# Minibinder variants against methionine aminopeptidase

The starting design was a helical minibinder of 64 residues that could not be placed with confidence on its target, methionine aminopeptidase. Every structure and binding outcome described here was computed rather than measured.

Target sequence: MQSSQPSKLKITAMRRGGRILAQIRDELARRTVVGTTFEEIESWAQKLLREHHVSASFSTVPGYSWATCIMLNDALCHGIPQNGVVSNGDLVTIDVGLLSDGYHLDTTVSFAVGDATAKVREFLAIGKKSLQAAIAKVKPGVSVYTISKAMEKVLDAHGFGVVYQLTGHGIGVQLHMDPSIPVAADKADKRILLSAGQTVAIEVMYTAGNPELMVDSDEWTYRTKDGSLAGMFEETVLVTDTGHEVLTKSL

Starting binder: MTLEEAFKNPKLAEEFEKYFDEKYGKGFFNGMTLEEVVKSKRLKLYIPYIKSALRQFLKERAKR

Folding the sequences together gives this model.
Amino acid sequence: MQSSQPSKLKITAMRRGGRILAQIRDELARRTVVGTTFEEIESWAQKLLREHHVSASFSTVPGYSWATCIMLNDALCHGIPQNGVVSNGDLVTIDVGLLSDGYHLDTTVSFAVGDATAKVREFLAIGKKSLQAAIAKVKPGVSVYTISKAMEKVLDAHGFGVVYQLTGHGIGVQLHMDPSIPVAADKADKRILLSAGQTVAIEVMYTAGNPELMVDSDEWTYRTKDGSLAGMFEETVLVTDTGHEVLTKSL
Amino acid sequence: MTLEEAFKNPKLAEEFEKYFDEKYGKGFFNGMTLEEVVKSKRLKLYIPYIKSALRQFLKERAKR
Repeated sequence: MQSSQPSKLKITAMRRGGRILAQIRDELARRTVVGTTFEEIESWAQKLLREHHVSASFSTVPGYSWATCIMLNDALCHGIPQNGVVSNGDLVTIDVGLLSDGYHLDTTVSFAVGDATAKVREFLAIGKKSLQAAIAKVKPGVSVYTISKAMEKVLDAHGFGVVYQLTGHGIGVQLHMDPSIPVAADKADKRILLSAGQTVAIEVMYTAGNPELMVDSDEWTYRTKDGSLAGMFEETVLVTDTGHEVLTKSL
Repeated sequence: MTLEEAFKNPKLAEEFEKYFDEKYGKGFFNGMTLEEVVKSKRLKLYIPYIKSALRQFLKERAKR
């Protein structure tokens, strides 16, 4: 098919998929209370995906058979949605993606359950602010460096650990595409510019302490080596002709 | 067998790359080989994917 036809089909599909994914993410978060099991959250995600006639993006990943990644407290990403129960005061992170009309969408939210401390609430608020600062930079011609620096600057100002081992990414026909968009700004990325029509998953990944990570015995889950809180916020963003559109924005 | 051991054996590495392309699609890593992904400092996210695929490849290979 001609290049203009795939771009229009892509954007239409990803706008629709993004609205659905935002609804699913928000519903999963709303249902998650003290005593909720990881298996319940995963089951809700699978059911919601089926109801919208879309499939789980993460099931396209080799060796991963779930729709969600679920993390508590010091776990950052790739948490297997099994064998966990949400407790009072937990910081919960849910990552969920869908595949609709041949296009992937990805989003992550961190939130507090029960009687969260002021420290947890501040940690979450700063992560949201960091992601919003990065998204605000998105427009045709912006460098990946500028996006990363916006995230990093907010985190640094509050003394939070900037995760350097993992990145945001391009997204579309594949879940993970170029470019990589790190949180830890890298001057080499000044030459990597975004163009209108590109779609990217911008993700802030940060810790309350040292950003050093370790991998659990499950060989999937990344968590802080020092046991400090980890958080993640992620949106799928379209670069428009004049700015940006957050495809996974809450309604 | 580790990913490092697999990629040091050229025949095995070529078979694994082909297996991965056939099972998950040639464009999965946007033109990068599995070895290139594993060696990247910024793409550690994908290492669990590739480890899982290697285990399955070796199981299927052993059944021949």

Each design was made from, and compared with, the best one so far, called the reference. The starting design was the first reference, and all replacements were in the binder.

## Design 1: positions 42 and 48

After R to T at loop position 42 and P to K at position 48 in helix 4, predicted affinity was lower. Neither version had a reliable pose, and the effects of the two replacements could not be separated.

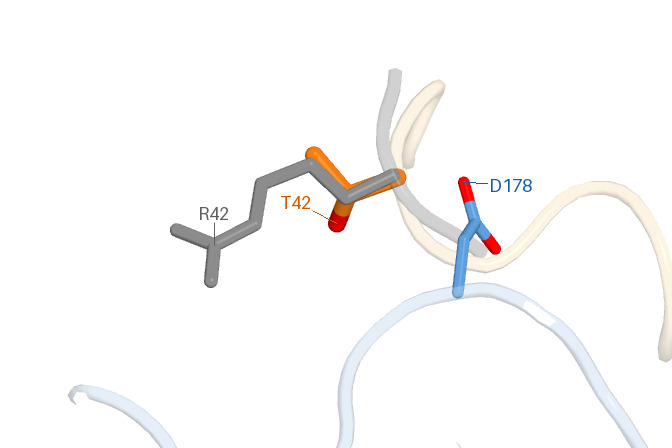
R to T at position 42 with target D178, the old binder laid onto the new pose; old side chains are gray, new ones orange and target residues blue. Dashes in these pictures mark polar contacts in a single prediction; some don't hold up in repeat predictions, and the text doesn't count them.

## Design 2: positions 45 and 48

Applied to the reference, L to H at position 45 and P to I at position 48, both in helix 4, disfavored modelled binding. Removing a proline often steadies a helix, but no net benefit appeared, and the binder's placement stayed uncertain.

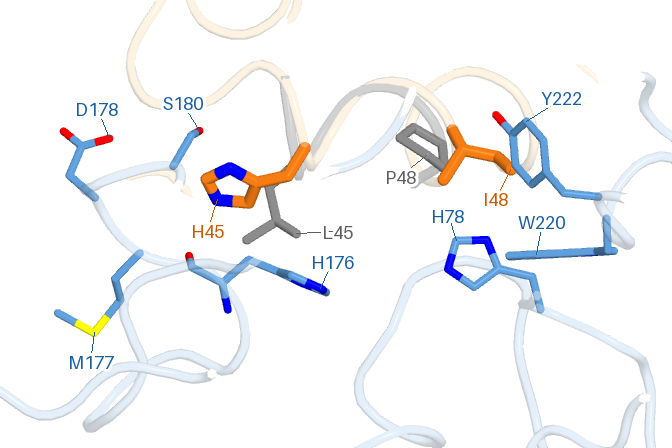
L to H at position 45 and P to I at position 48 with target H176, W220 and Y222, the old binder laid onto the new pose.

## Design 3: position 45

Expected affinity after L to F at position 45 was reduced. The side chain stayed hydrophobic but became larger and aromatic. There were no dependable contacts to explain the loss.

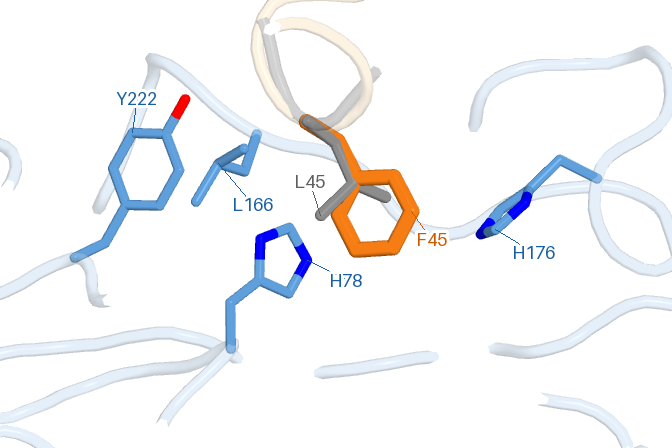
L to F at position 45 with target H78, L166, H176 and Y222.

## Design 4: positions 45 and 52

After L to H at position 45 and S to L at position 52, computed affinity was lower. Helix 4 lost a leucine at one site and gained one about two turns later, without the binder settling on the target. Histidine had now featured in two losses, though never alone.

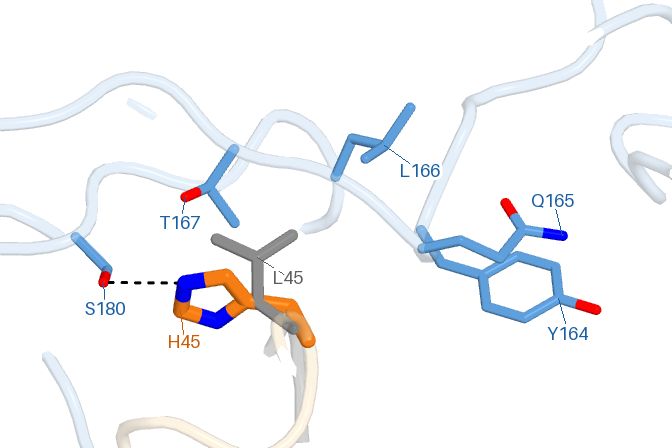
L to H at position 45 with target Q165, L166 and T167, the old binder laid onto the new pose.

## Design 5: position 49

Replacing Y with R at position 49 disfavored predicted binding. An aromatic ring on helix 4 gave way to a flexible, positively charged chain, but neither model was firm enough to show what either touched.

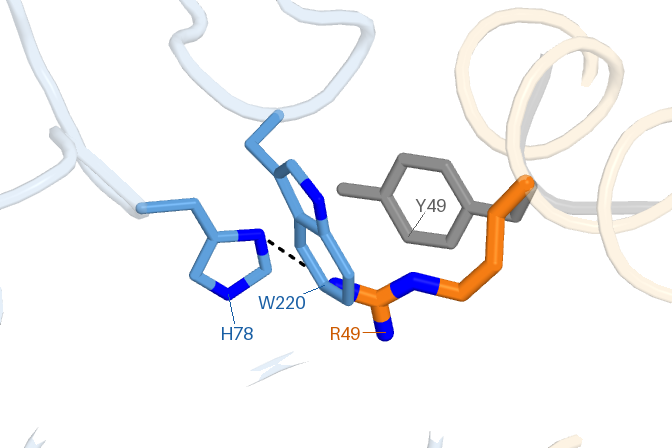
Y to R at position 49 with target H78 and W220, the old binder laid onto the new pose.

## Design 6: position 45

Modelled affinity after L to D at position 45 was reduced. Aspartate is short and negatively charged, but with the pose unresolved, neither property could be tied to the loss. The starting design remained the reference.

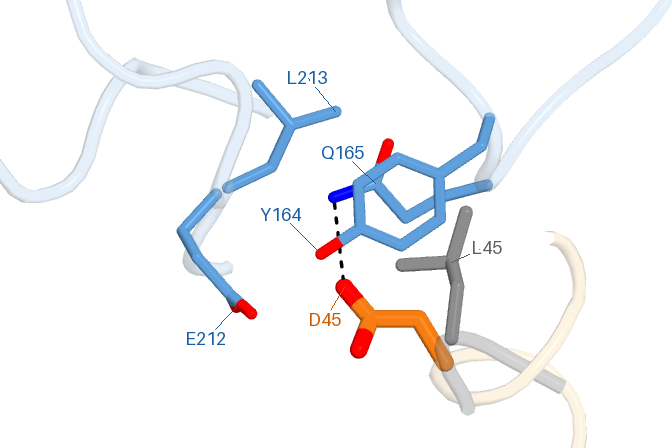
L to D at position 45 with target Y164, Q165, E212 and L213, the old binder laid onto the new pose.

## Design 7: positions 43 and 44

After L to Q at loop position 43 and K to L at position 44, where helix 4 began, predicted affinity was higher. The binder now took a well-defined pose. Its L44 rested against target Q165, L166 and Y222, and its backbone hydrogen-bonded to the Q165 backbone and to Y222. Binder Q43 only grazed Q165.

Leucine plausibly suited this partly hydrophobic patch better than charged lysine, although neither replacement was tested alone. Both were carried into the new reference.

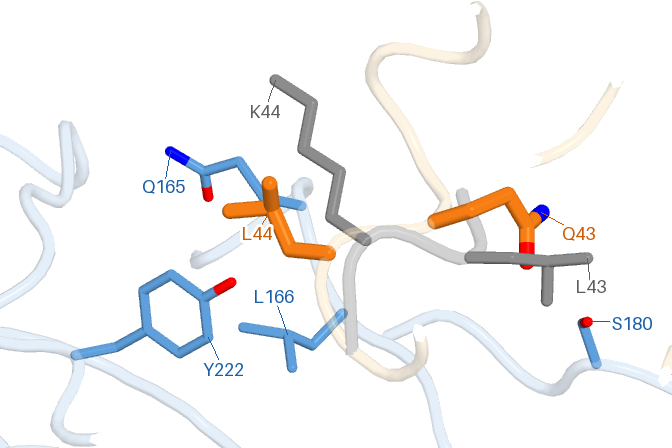
L to Q at position 43 and K to L at position 44 with target Q165, L166 and Y222.

## Design 8: positions 48 and 49

Applied to the reference, P to T at position 48 and Y to P at position 49 strongly disfavored computed binding. P48 had lain against target W220 and Y222, and Y49 against V61, P62, H176 and W220. The pose became uncertain, perhaps because this ring packing was lost or because the relocated proline distorted helix 4.

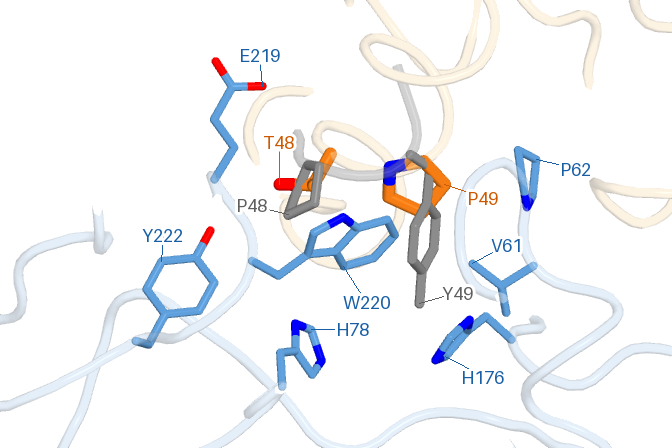
P to T at position 48 and Y to P at position 49 with target P62, H176, W220 and Y222.

## Design 9: positions 24 and 44

Expected affinity after Y to G at position 24 in helix 2 and L to R at position 44 was reduced. Glycine removed the ring that had met target P62, while arginine put a charge where leucine had met L166 and Y222. Either could have cost the binder its defined pose.

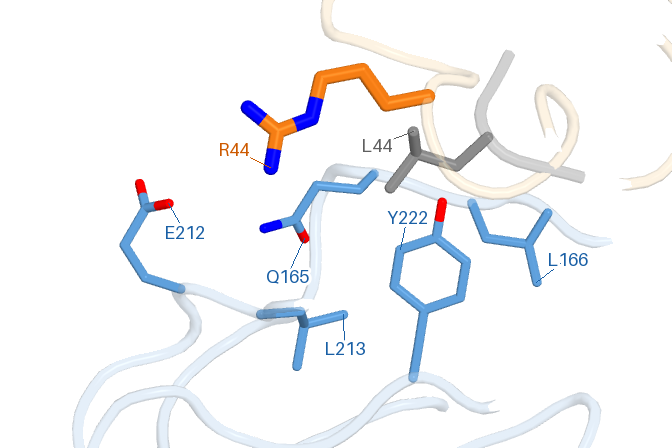
L to R at position 44 with target Q165, L166 and Y222.

## Design 10: position 30

After N to I at loop position 30, modelled affinity was lower. The asparagine had hydrogen-bonded to the backbone of target H176 and leaned on M177 and D178. An isoleucine side chain cannot form that bond, which may be why the placement became unreliable.

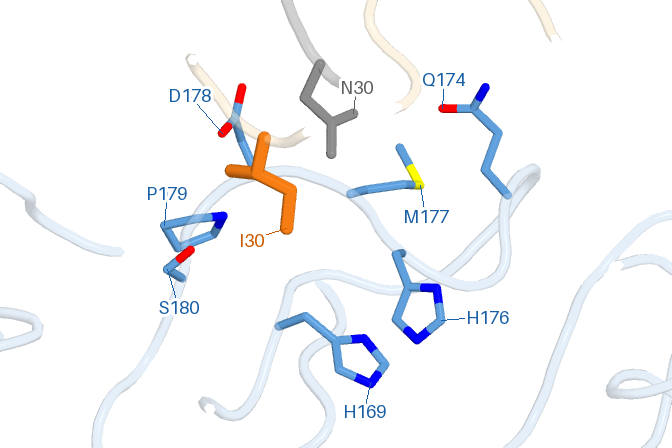
N to I at position 30 with target H176, M177 and D178.

## Design 11: position 47

Replacing I with L at position 47 in helix 4 strongly disfavored predicted binding and left the pose undefined. I47 had only brushed target Y222, so its contacts did not explain so large a loss. Its branching may have mattered for the binder's own packing.

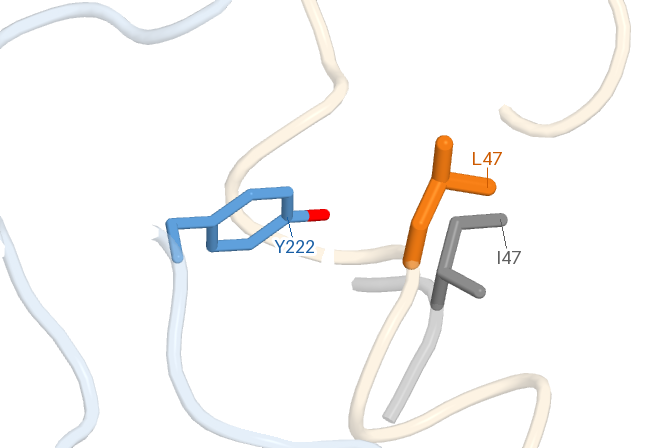
I to L at position 47 with target Y222.

## Design 12: position 24

Computed affinity after Y to F at position 24 was greatly reduced, and no clear pose remained. Y24 had sat against target P62, and phenylalanine kept the ring. This pointed to a role for the hydroxyl, though the target contacts did not reveal one.

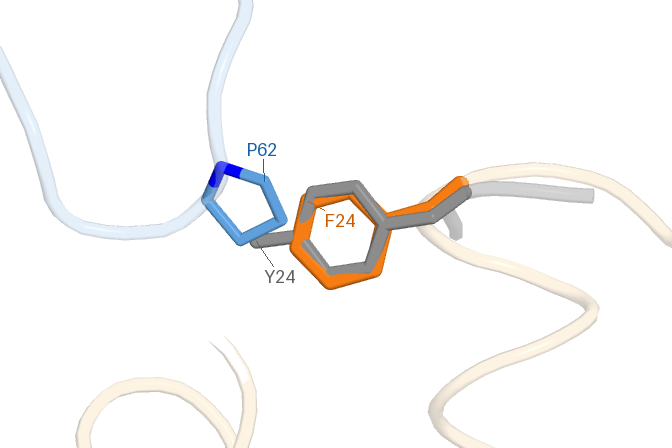
Y to F at position 24 with target P62.

## Design 13: positions 42 and 49

After R to P at position 42 and Y to M at position 49, expected affinity was much lower. R42 had formed a salt bridge with target D186, and Y49 had nestled among V61, P62, H176 and W220. Losing the charge, the ring or both probably unsettled the pose.

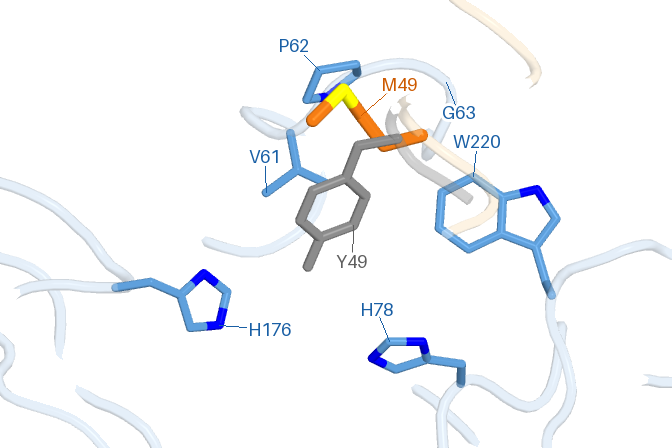
Y to M at position 49 with target V61, P62, H176 and W220, the variant laid onto the earlier design's pose.

## Design 14: position 45

Applied to the reference, L to R at position 45 strongly favored predicted binding. Leucine had simply rested on target H176. Arginine kept that contact and added hydrogen bonds to H176 and to the side chain and backbone of T167.

Its long chain and hydrogen-donating tip apparently reached polar groups that leucine could not use. H, F and D lack that reach, although they were tried only on the starting design. R45 joined Q43 and L44 in the new reference.

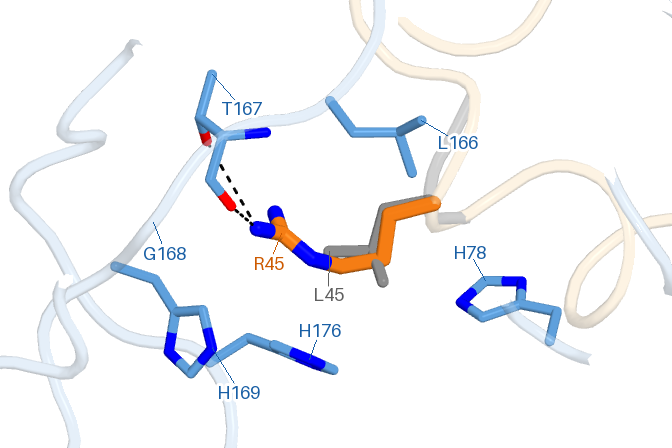
L to R at position 45 with target H78, T167 and H176.

## Design 15: positions 24 and 48

Modelled affinity after Y to L at position 24 and P to E at position 48 was sharply reduced, and the binder lost its clear placement. The tyrosine that had met target P62 was gone, and a negative charge replaced the proline beside W220 and Y222. Both contacts plausibly preferred rings.

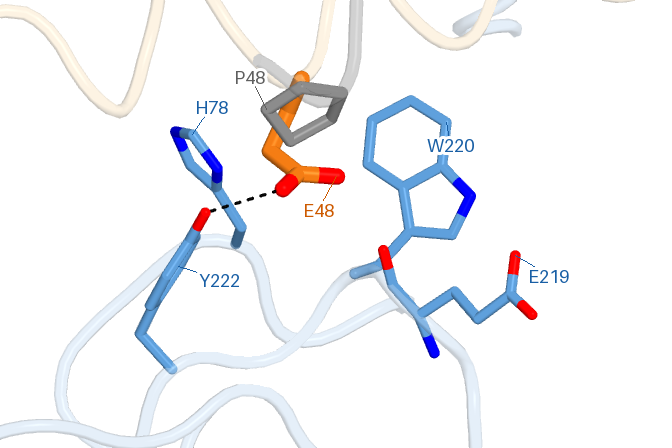
P to E at position 48 with target E219, W220 and Y222.

## Design 16: positions 41 and 44

After K to A at loop position 41 and L to H at position 44, computed affinity was much lower and the pose was doubtful. K41 had only skimmed target Y164 and Q165, whereas L44 had been seated on Q165, L166 and Y222. The more polar histidine was thus the likelier cause, but was not tested separately.

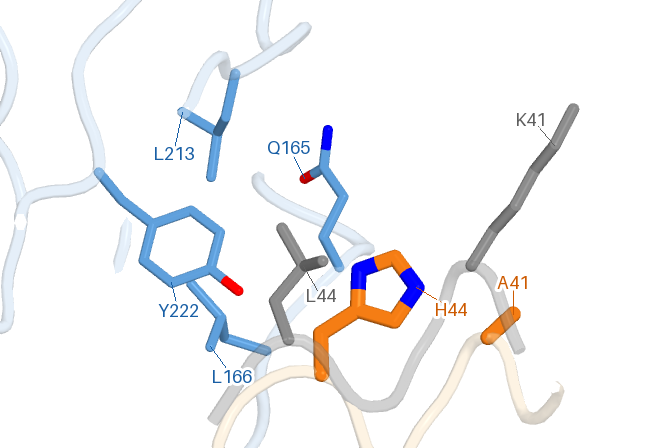
K to A at position 41 and L to H at position 44 with target Q165, L166 and Y222.

## Design 17: position 43

Replacing Q with L at position 43, the starting residue there, disfavored predicted binding. Like glutamine, leucine made only glancing contact with target Q165, and it also brushed S180.

Elsewhere, binder F20 gained contact with target P62, and binder R42 gained salt bridges to D186 and D189. However, binder N30 lost its bond to the H176 backbone and its contact with M177, and binder L44 came away from L166. These losses may have outweighed the gains. Design 14 remained the reference.

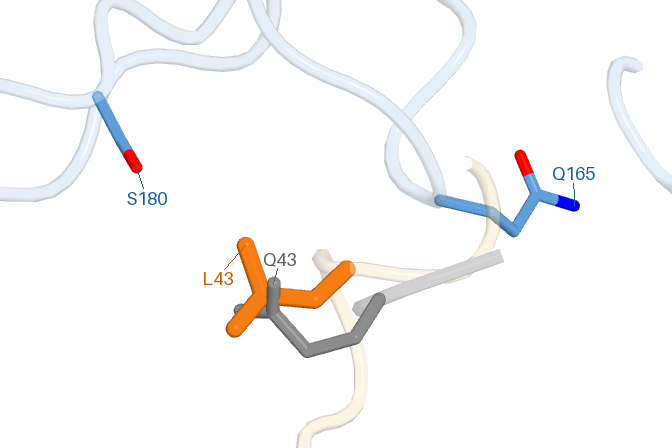
Q to L at position 43 with target Q165 and S180.

## Design 18: positions 29 and 43

Expected affinity after F to R at loop position 29 and Q to L at position 43 was improved. F29 had made no consistent target contact, whereas R29 formed a backbone hydrogen bond to target D178. L43 now bonded backbone to backbone with target Q165, as did binder G27 with D178. Binder F28 moved from target P62 to H176 and M177, while binder N30 lost its hold on those two residues.

Since L43 alone had been unfavorable, R29 made the difference in this background, possibly by reshaping its loop, as it formed no salt bridge. Both replacements were kept.

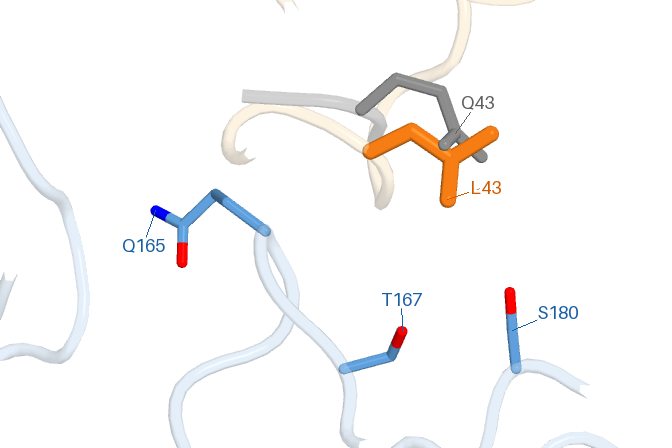
Q to L at position 43 with target Q165, T167 and S180.

## What the predictions favored

Design 18 was the best overall, with far better predicted binding than the start. It differed by F to R at position 29, K to L at position 44 and L to R at position 45.

Final binder: MTLEEAFKNPKLAEEFEKYFDEKYGKGFRNGMTLEEVVKSKRLLRYIPYIKSALRQFLKERAKR

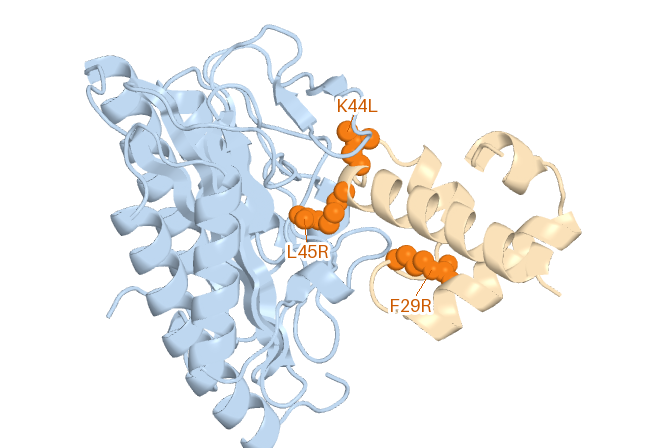
The whole final complex, with the target pale blue, the binder pale orange and side chains that differ from the start as orange spheres.

Helix 4 carried much of the modelled interface. The predictions favored leucine at position 44, against target L166 and Y222, with its backbone bonded to Q165. At position 45 they favored a long, positive hydrogen-bond donor: in the final model, R45 lay against target H78 and H176, bonded to the T167 backbone and formed a salt bridge with E203. Binder P48 and Y49 supplied rings for the surface around target W220, and binder Y24 covered target P62.

Around this core, binder R42 paired with target D186 and D189, and binder R55 with E219, although neither arginine was tested alone. The binder loop from G27 to N30 held target D178 through backbone bonds, with arginine preferred to phenylalanine at position 29 and asparagine to isoleucine at position 30.

The predictions argued against charged or polar residues at position 44, against H, F or D at position 45, and against replacing P48 or Y49, though much of that evidence came from paired replacements. They also warned against assuming that conservative changes were safe, since Y to F at position 24 and I to L at position 47 each caused a large predicted loss.